# Fitting a minibinder to a polar, helical surface

How can a small protein grip a surface that offers little exposed hydrocarbon? This site, on a carboxymuconolactone decarboxylase-like domain-containing protein from Vibrio, sets a leucine and a valine among charged and polar side chains. A binder must cover the nonpolar patches while compensating any polar group it takes away from water.

Target sequence: MAMREDIERGINIQNVLDIDLSDLDRIIPKYKNLSAAFEFGEVWSNSALCDLDSSVVVLTCLMMHRNESRLEWAIKTAIKVGHSPRAIIEIFLQAGIYAGFPAAESAAELANTIFTRQGLEVDPTSLPEEDMVTLKTEAELMKQRLHGGRSEKDYAAPDKLLTSKLYSLVAQFAYGEIWRRPGLELRYRLITAMVAFIILDEKLSFYSKFSASALNNGFSMDEVAAVAMQTAPYTGVPRALKALSVLEDLA

Starting minibinder, 68 residues: MKSARDEEFFLKVIEYVLKKYRKYKENPGDPEARRTFEVAWEFLRRFARENGMTEEELLRRVREYLRR

Predicted starting complex, target first:
């Protein structure tokens, strides 16, 4: 009897990417074929995203869900599809804005273990130390680049005493520093942000904002939808459906 | 520019730089006003280079904007 096409595609992708999940069949009957078909044969294989983009989605999901065993193969996959060690570290730091720095630190430690075993080095290039005027000015211009005329100023309103302090820190450290760091293209920082807001934002208002920013910064709608689709195996189908529903309103 | 979005952003950056330049000229003894203008100008130059624009082309575009 011939194997189902999606199972066959999925197994071929797992083999190319050096992924082995067969141990779970001892516990979850026929899980290998189910995972191969859905995760790889359908979602990965039929994506409008290239492998580099899809790898960013998977890394972000697994880092934010703190699943270290799956994250290990995702790091190896990211290397295999062509991400540099530095890019992988920057994805985790970018995601740390949304998930918290300890999650980024744990993921970076795991990645460094893998890099060391493979004899890979992380490019140490950094921005020079900058004064506060520079950071604030660069942050304002980064926000304009990302969000354009859709930049909201309600957090900085004079009567928003509680949120204005955190918003000021977000402007300085996220937009003025992390978003400007070398080693990761803006495209991948936008993918990371979109994925993070699918996972975290129950109302998805920030997901809507960053998806609109991605559309204005070189993404097609098919690519933005594919980012949401690629999260489904890792964060669950309901969150991916809610994200896709938000995109219907943006279209 | 590569897209209408990049052109729109470029013009917004010019506007931003000119606003900071005017504040600096109106407050020549304020080191923060000078520094803010310098940072904004360097950003505009960097963006222009990333889009394949020479310094001469950039200055031409800024002068054209001022005539509006």
């Amino acid at each position: 009897m011939a194997m189902r096409e999606d199972i066959e595609r999925g197994i071929n992708i797992q083999n190319v990417l050096d992924i082995d999940l067969s141990d779970l069949d001892r516990i979850i009957p026929k899980y290998k074929n189910l995972s191969a078909a859905f995760e790889f044969g359908e979602v990965w294989s039929n994506s409008a995203l290239c492998d580099l983009d899809s790898s960013v989605v998977v890394l972000t999901c697994l880092m934010m869900h703190r699943n270290e065993s799956r994250l290990e193969w995702a790091i190896k996959t990211a290397i295999k599809v062509g991400h540099s060690p530095r890019a992988i570290i920057e994805i985790f730091l970018q995601a740390g804005i949304y998930a918290g720095f300890p999650a980024a630190e744990s993921a970076a430690e795991l990645a460094n273990t893998i890099f060391t075993r493979q004899g890979l080095e992380v490019d140490p290039t950094s921005l020079p130390e900058e004064d506060m005027v520079t950071l604030k000015t660069e942050a304002e211009l980064m926000k304009q680049r990302l969000h354009g005329g859709r930049s909201e100023k309600d957090y900085a309103a004079p009567d928003k005493l509680l949120t204005s302090k955190l918003y000021s820190l977000v402007a300085q450290f996220a937009y003025g520093e992390i978003w400007r760091r070398p080693g990761l293209e803006l495209r991948y920082r936008l993918i990371t942000a979109m994925v993070a807001f699918i996972i975290l934002d129950e109302k998805l208002s920030f997901y809507s904002k960053f998806s609109a920013s991605a559309l204005n910064n070189g993404f097609s709608m098919d690519e933005v939808a594919a980012v949401a689709m690629q999260t489904a195996p890792y964060t669950g189908v309901p969150r991916a459906l809610k994200a896709l529903s938000v995109l219907e309103d943006l279209a | 520019m590569k897209s209408a979005r990049d052109e729109e952003f470029f013009l917004k950056v010019i506007e931003y730089v000119l606003k900071k330049y005017r504040k600096y000229k109106e407050n020549p003894g304020d080191p923060e006003a000078r520094r803010t203008f310098e940072v904004a100008w360097e950003f505009l130059r960097r963006f222009a280079r990333e889009n394949g624009m020479t310094e001469e082309e950039l200055l031409r575009r800024v002068r054209e904007y001022l005539r509006r």

All structures and outcomes here are computed from models of the interface, not measured. Each round makes replacements in the reference, the best design so far.

## Round 1: F43H

Phe43, on the binder's second helix, rests against target Leu141. Is the F43H variant predicted to be a stronger binder?

Yes, far stronger, and it becomes the reference. His43 still meets Leu141 and also touches and hydrogen-bonds to target Glu138. A polar ring probably suits this border between hydrocarbon and charge.

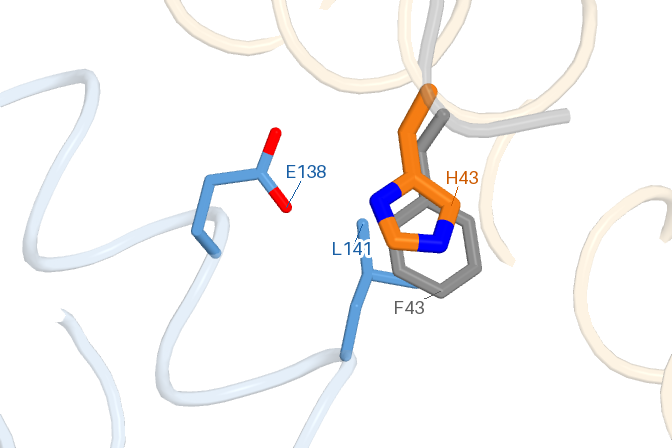
F43H beside target Glu138 and Leu141, with the old side chain gray, the new one orange and target residues blue. In every panel, a dashed line is a polar contact in that particular model; only those that persist from model to model count as bonds in the text.

## Round 2: F47Y

Binder Phe47 only grazes target Arg145. Suppose F47Y were introduced: what would happen to binding?

It is predicted to weaken, so Phe47 stays. Tyrosine makes the same marginal contact, which leaves the loss unexplained.

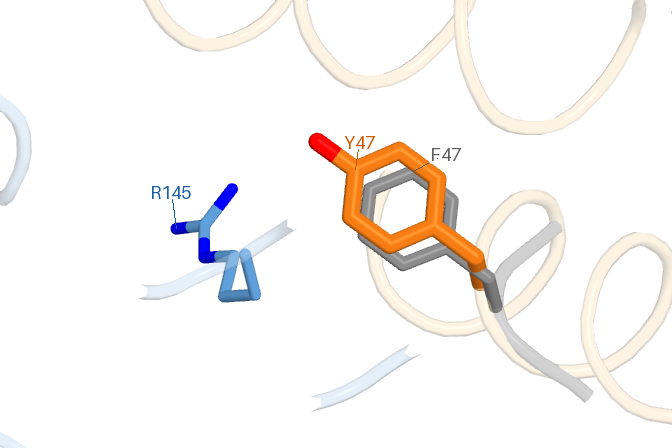
F47Y near target Arg145.

## Round 3: F9Y and Y16F

On the binder's first helix, Phe9 lies against target Gln144 and Arg145. Binder Tyr16 covers target Thr137, Glu140 and Leu141, hydrogen-bonding to Glu140. What do F9Y and Y16F do to binding?

They strengthen predicted binding, and both are kept. Each ring retains its neighbors, but Tyr9 gains a hydrogen bond to the Leu141 backbone while Phe16 gives up the one to Glu140. The gain may outweigh the loss, though neither replacement can be credited alone.

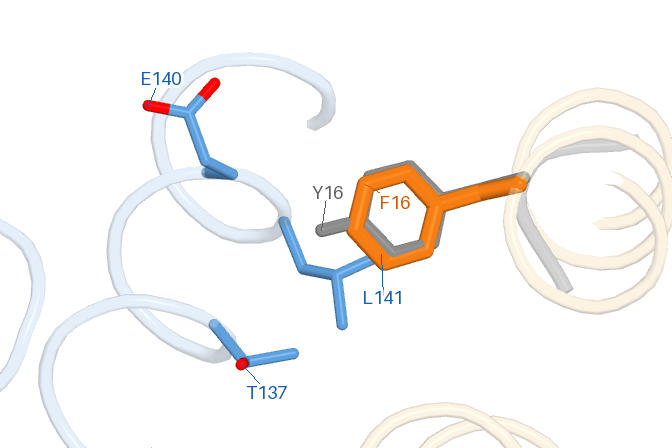
Y16F beside target Thr137, Glu140 and Leu141.

## Round 4: H43N

Binder His43 hydrogen-bonds to target Glu138 and touches Leu141. Is the H43N variant a stronger or weaker binder than the reference?

Far weaker in the prediction, so His43 stays. Asn43 keeps both contacts, although binder Lys12 loses touch with target Gln144. The hydrogen bond alone seems insufficient, and the ring's size and shape may matter.

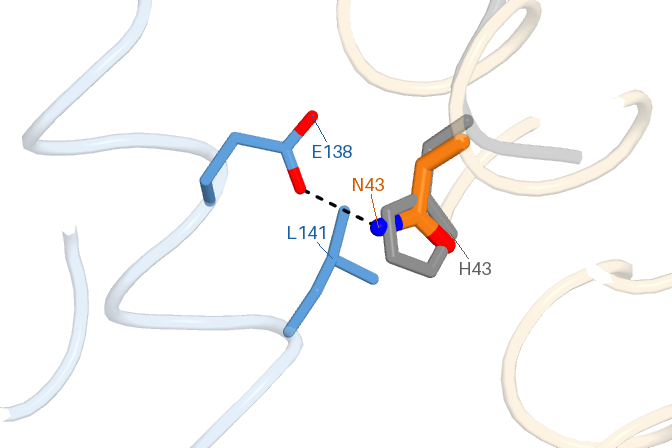
H43N beside target Glu138 and Leu141.

## Round 5: K2P

Binder Lys2 sits in a loop without lasting target contact. Is the design a worse binder after K2P?

No, it is predicted to bind about the same, and the reference stands. Proline also stays clear of steady contact, probably explaining the indifference.

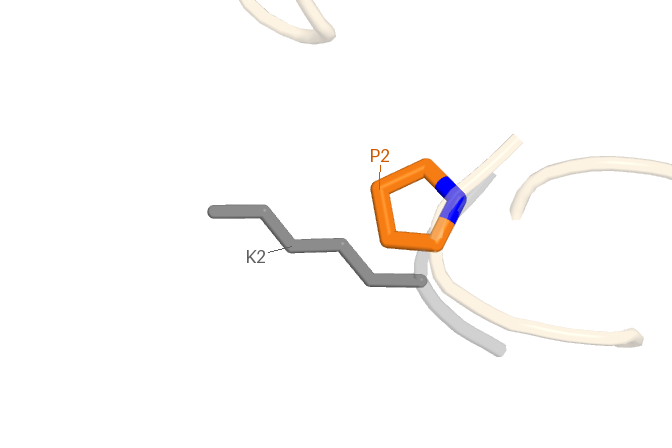
K2P, with no target residue near enough to draw.

## Round 6: F16M

Binder Phe16 covers target Thr137, Glu140 and Leu141. Does F16M leave binding increased, decreased or unchanged?

Essentially unchanged, as modelled, and Phe16 stays. Met16 trades Thr137 for target Gln144, suggesting that a flexible nonpolar chain can supply comparable packing.

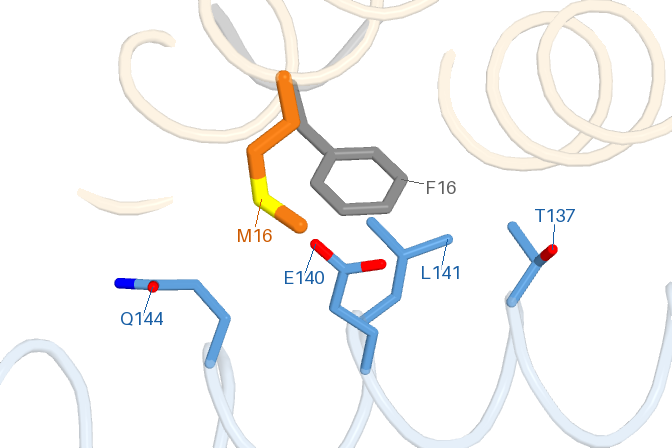
F16M among target Thr137, Glu140, Leu141 and Gln144.

## Round 7: R5H and R35K

Binder Arg5 hydrogen-bonds to the target backbone at Gln144, Arg145 and Asn216, and leans on Asn216. Binder Arg35 forms a salt bridge with target Asp131, touches Val133 and hydrogen-bonds to Thr134. Is the variant with R5H and R35K a stronger binder?

No, it is expected to bind about as well, and the pair is set aside. His5 loses the Gln144 bond but touches and hydrogen-bonds to target Asn217. Lys35 loses only the Thr134 bond. The replacements may each be harmless, or they may cancel.

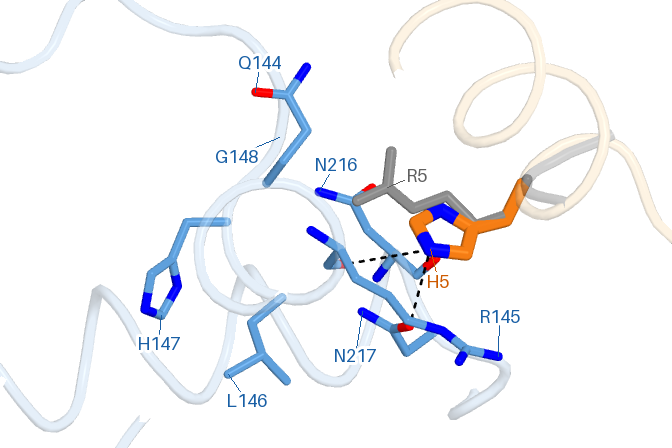
R5H near target Gln144, Arg145, Asn216 and Asn217.

## Round 8: E32L and R35N

Binder Glu32 and Arg35 both touch target Val133, and Arg35 also bonds with target Asp131 and Thr134. Suppose E32L and R35N were introduced: what would happen to binding?

It is predicted to weaken greatly, and the reference stands. The variant cannot be placed reliably on the target, so its contacts are unknown. Removing the charged partner of Asp131 is a plausible cause, but E32L may contribute.

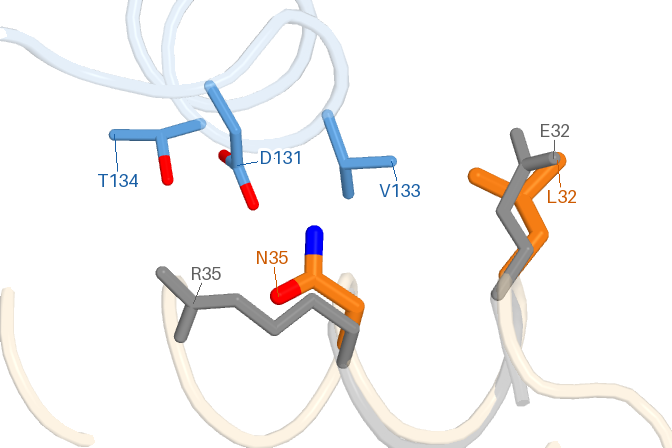
R35N and E32L, overlaid on the earlier design's pose, near target Asp131, Val133 and Thr134.

## Round 9: K12A and R35K

Binder Lys12 rests against target Gln144, while binder Arg35 engages target Asp131, Val133 and Thr134. What do K12A and R35K do to binding?

They strengthen computed binding, and both enter the reference. Ala12 still meets Gln144, and Lys35 keeps the salt bridge and Val133 contact without the Thr134 bond. Alanine may make its contact without the cost of immobilizing a long chain, but neither replacement is isolated.

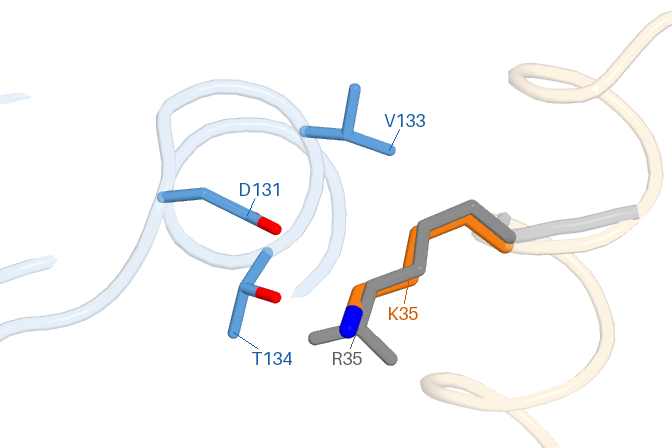
R35K beside target Asp131, Val133 and Thr134.

## Round 10: R5S and H43K

Binder Arg5 now touches target Asn216 and hydrogen-bonds to its backbone, while binder His43 meets target Glu138 and Leu141. Do R5S and H43K make a stronger or weaker binder than the reference?

Much weaker, by prediction, and neither is kept. Ser5 retains the backbone bond. Lys43 touches Leu141 and forms a salt bridge with Glu138, but lies near the positive target Arg180. Meanwhile binder Arg46 loses both its Glu138 bridge and its proximity to Arg180. Lysine may simply displace an existing partner while sacrificing the ring.

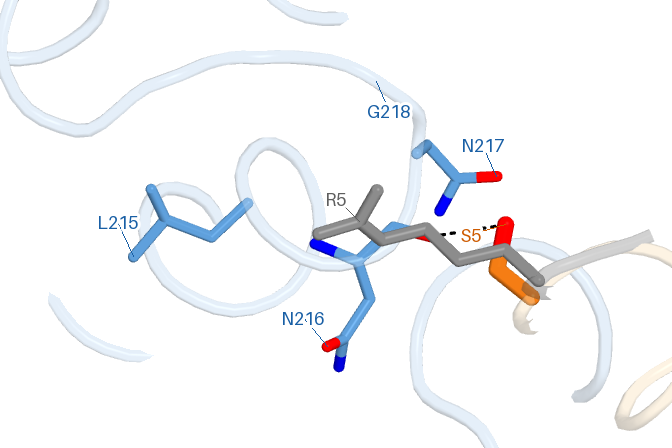
R5S near target Leu215, Asn216, Asn217 and Gly218.

## Round 11: Y9F and V39A

Binder Tyr9 hydrogen-bonds to the backbone of target Leu141 and lies along Gln144 and Arg145. Binder Val39 nestles against target Thr134, Thr137 and Glu138. Is the design a worse binder after Y9F and V39A?

Yes, it is predicted to bind far worse, so the reference stands. Phe9 loses the hydrogen bond and Ala39 no longer reaches Glu138, although binder His43 gains packing there. Either loss, or both, could be responsible.

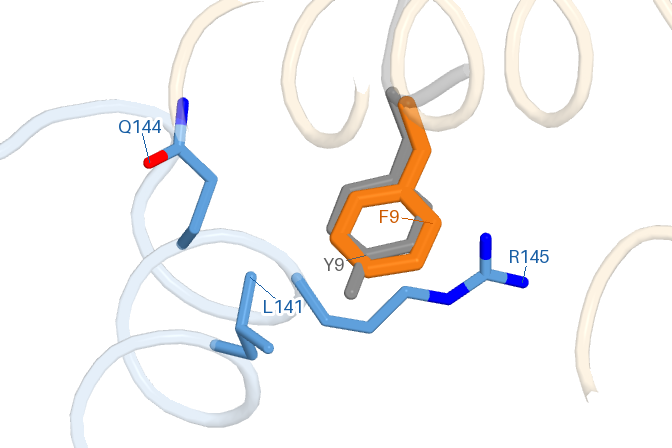
Y9F beside target Leu141, Gln144 and Arg145.

## Round 12: R5A and E32D

Binder Arg5 engages target Asn216, and binder Glu32 touches target Val133. With R5A and E32D, is binding increased, decreased or unchanged?

About unchanged in the model, and neither is adopted. Ala5 scarcely reaches Asn216, while Asp32 still meets Val133. The backbone bond from Arg5 appears dispensable.

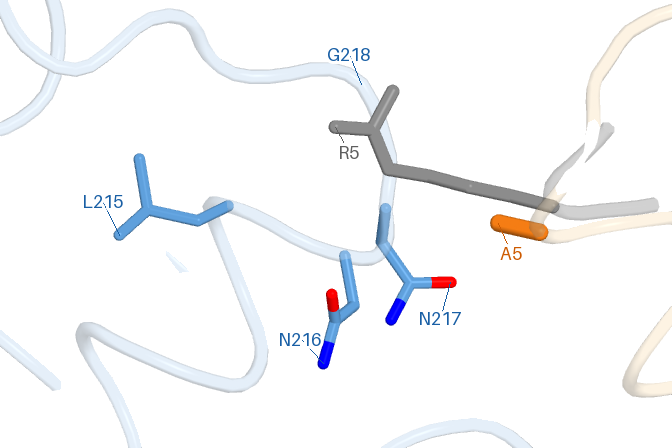
R5A near target Leu215, Asn216, Asn217 and Gly218.

## Round 13: Y9D

Binder Tyr9 spans target Gln144 and Arg145 and hydrogen-bonds to the Leu141 backbone. Is the Y9D variant a stronger binder?

No, it is predicted to be weaker, and Tyr9 stays. Asp9 keeps only the Arg145 contact, and binder Asp6 loses its salt bridge to that residue. A new hydrogen bond from the backbone of binder Ala12 to Gln144 apparently cannot compensate.

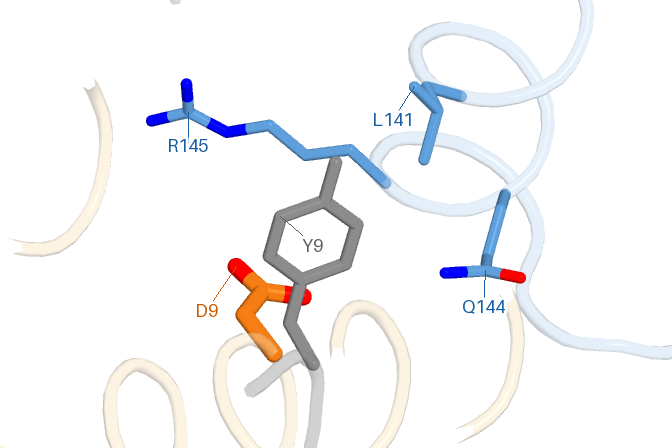
Y9D beside target Leu141, Gln144 and Arg145.

## Round 14: V13L

Binder Val13 sits against target Leu141. Suppose V13L were introduced: what would happen to binding?

It is expected to weaken, so Val13 stays. Although larger, Leu13 only brushes Leu141, suggesting that valine's compact, branched shape fits better.

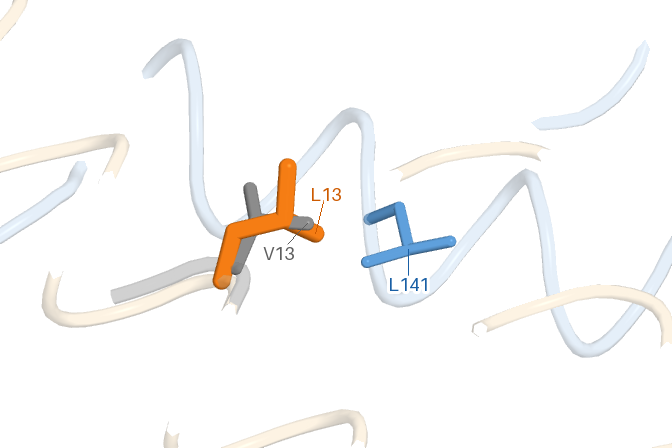
V13L beside target Leu141.

## Round 15: R5S

Binder Arg5 leans on target Asn216 and hydrogen-bonds to its backbone. What does R5S alone do to binding?

Nothing notable: predicted binding holds steady, and Arg5 stays. Ser5 preserves the hydrogen bond. This points to H43K as the cause of the large loss in round 10.

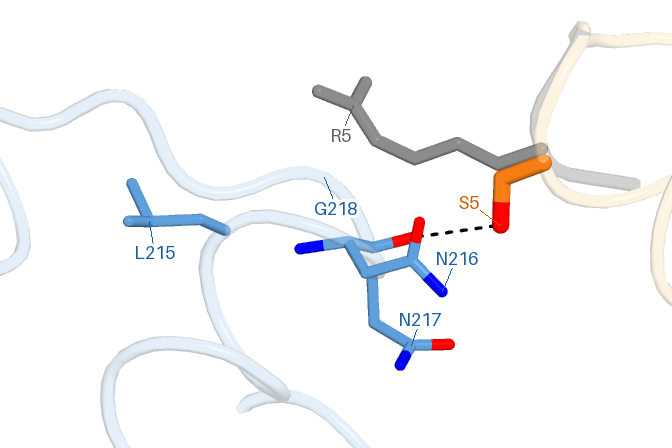
R5S beside target Leu215, Asn216, Asn217 and Gly218.

## Round 16: R5S and F16I

Binder Arg5 meets target Asn216, and binder Phe16 covers target Thr137, Glu140 and Leu141. Is the variant with R5S and F16I stronger or weaker than the reference?

Neither: its computed binding is about on par, and the reference stands. Ser5 keeps the backbone bond, while Ile16 touches target Leu141 and Gln144. Nonpolar contact with Leu141 may be the main requirement here.

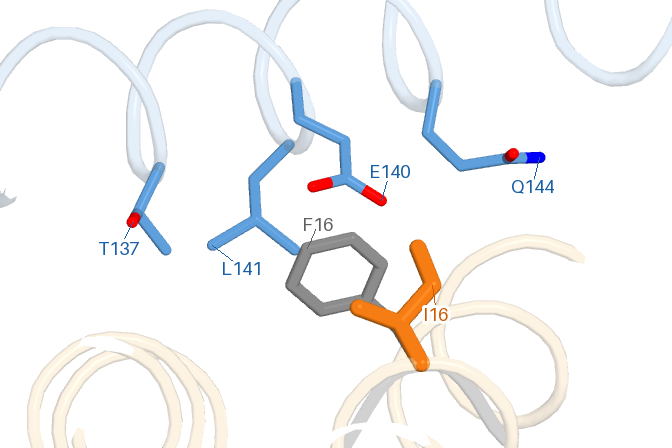
F16I among target Thr137, Glu140, Leu141 and Gln144.

## What this target wants from a binder

The best design comes from round 9 and carries F9Y, K12A, Y16F, R35K and F43H. It is predicted to bind far better than the start, with a confidently modelled interface.

Final sequence: MKSARDEEYFLAVIEFVLKKYRKYKENPGDPEARKTFEVAWEHLRRFARENGMTEEELLRRVREYLRR

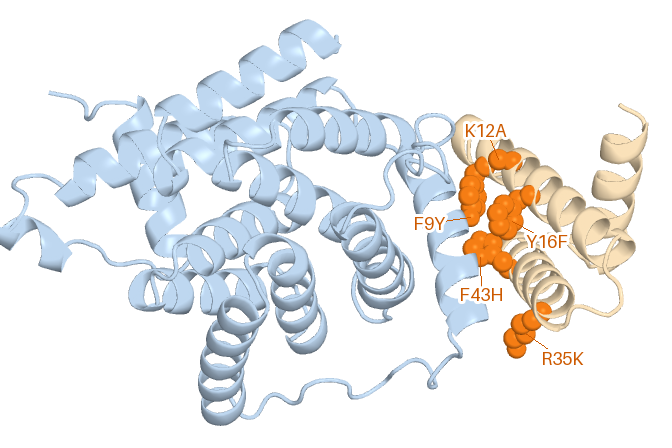
The final complex, with the target pale blue, the binder pale orange and side chains that differ from the start as orange spheres.

The predictions favor surrounding target Leu141 with well-fitted side chains: valine at binder position 13, a nonpolar residue at 16, tyrosine at 9 to reach the target backbone, and histidine at 43 to bond with target Glu138. The histidine has the clearest support. Alanine at 12 and valine at 39 are favored only on the evidence of paired replacements.

Around this core, the favored design matches charges, pairing binder Asp6, Lys20, Lys35 and Arg46 with target Arg145, Glu140, Asp131 and Glu138, respectively. Binder positions 2 and 5 appear tolerant.

The predictions argue against giving the binder asparagine or lysine at 43, aspartate at 9, leucine at 13 or tyrosine at 47, and against combining E32L with R35N or Y9F with V39A. On this surface, a hydrogen bond or opposite charge seems to help only when the side chain carrying it also fits.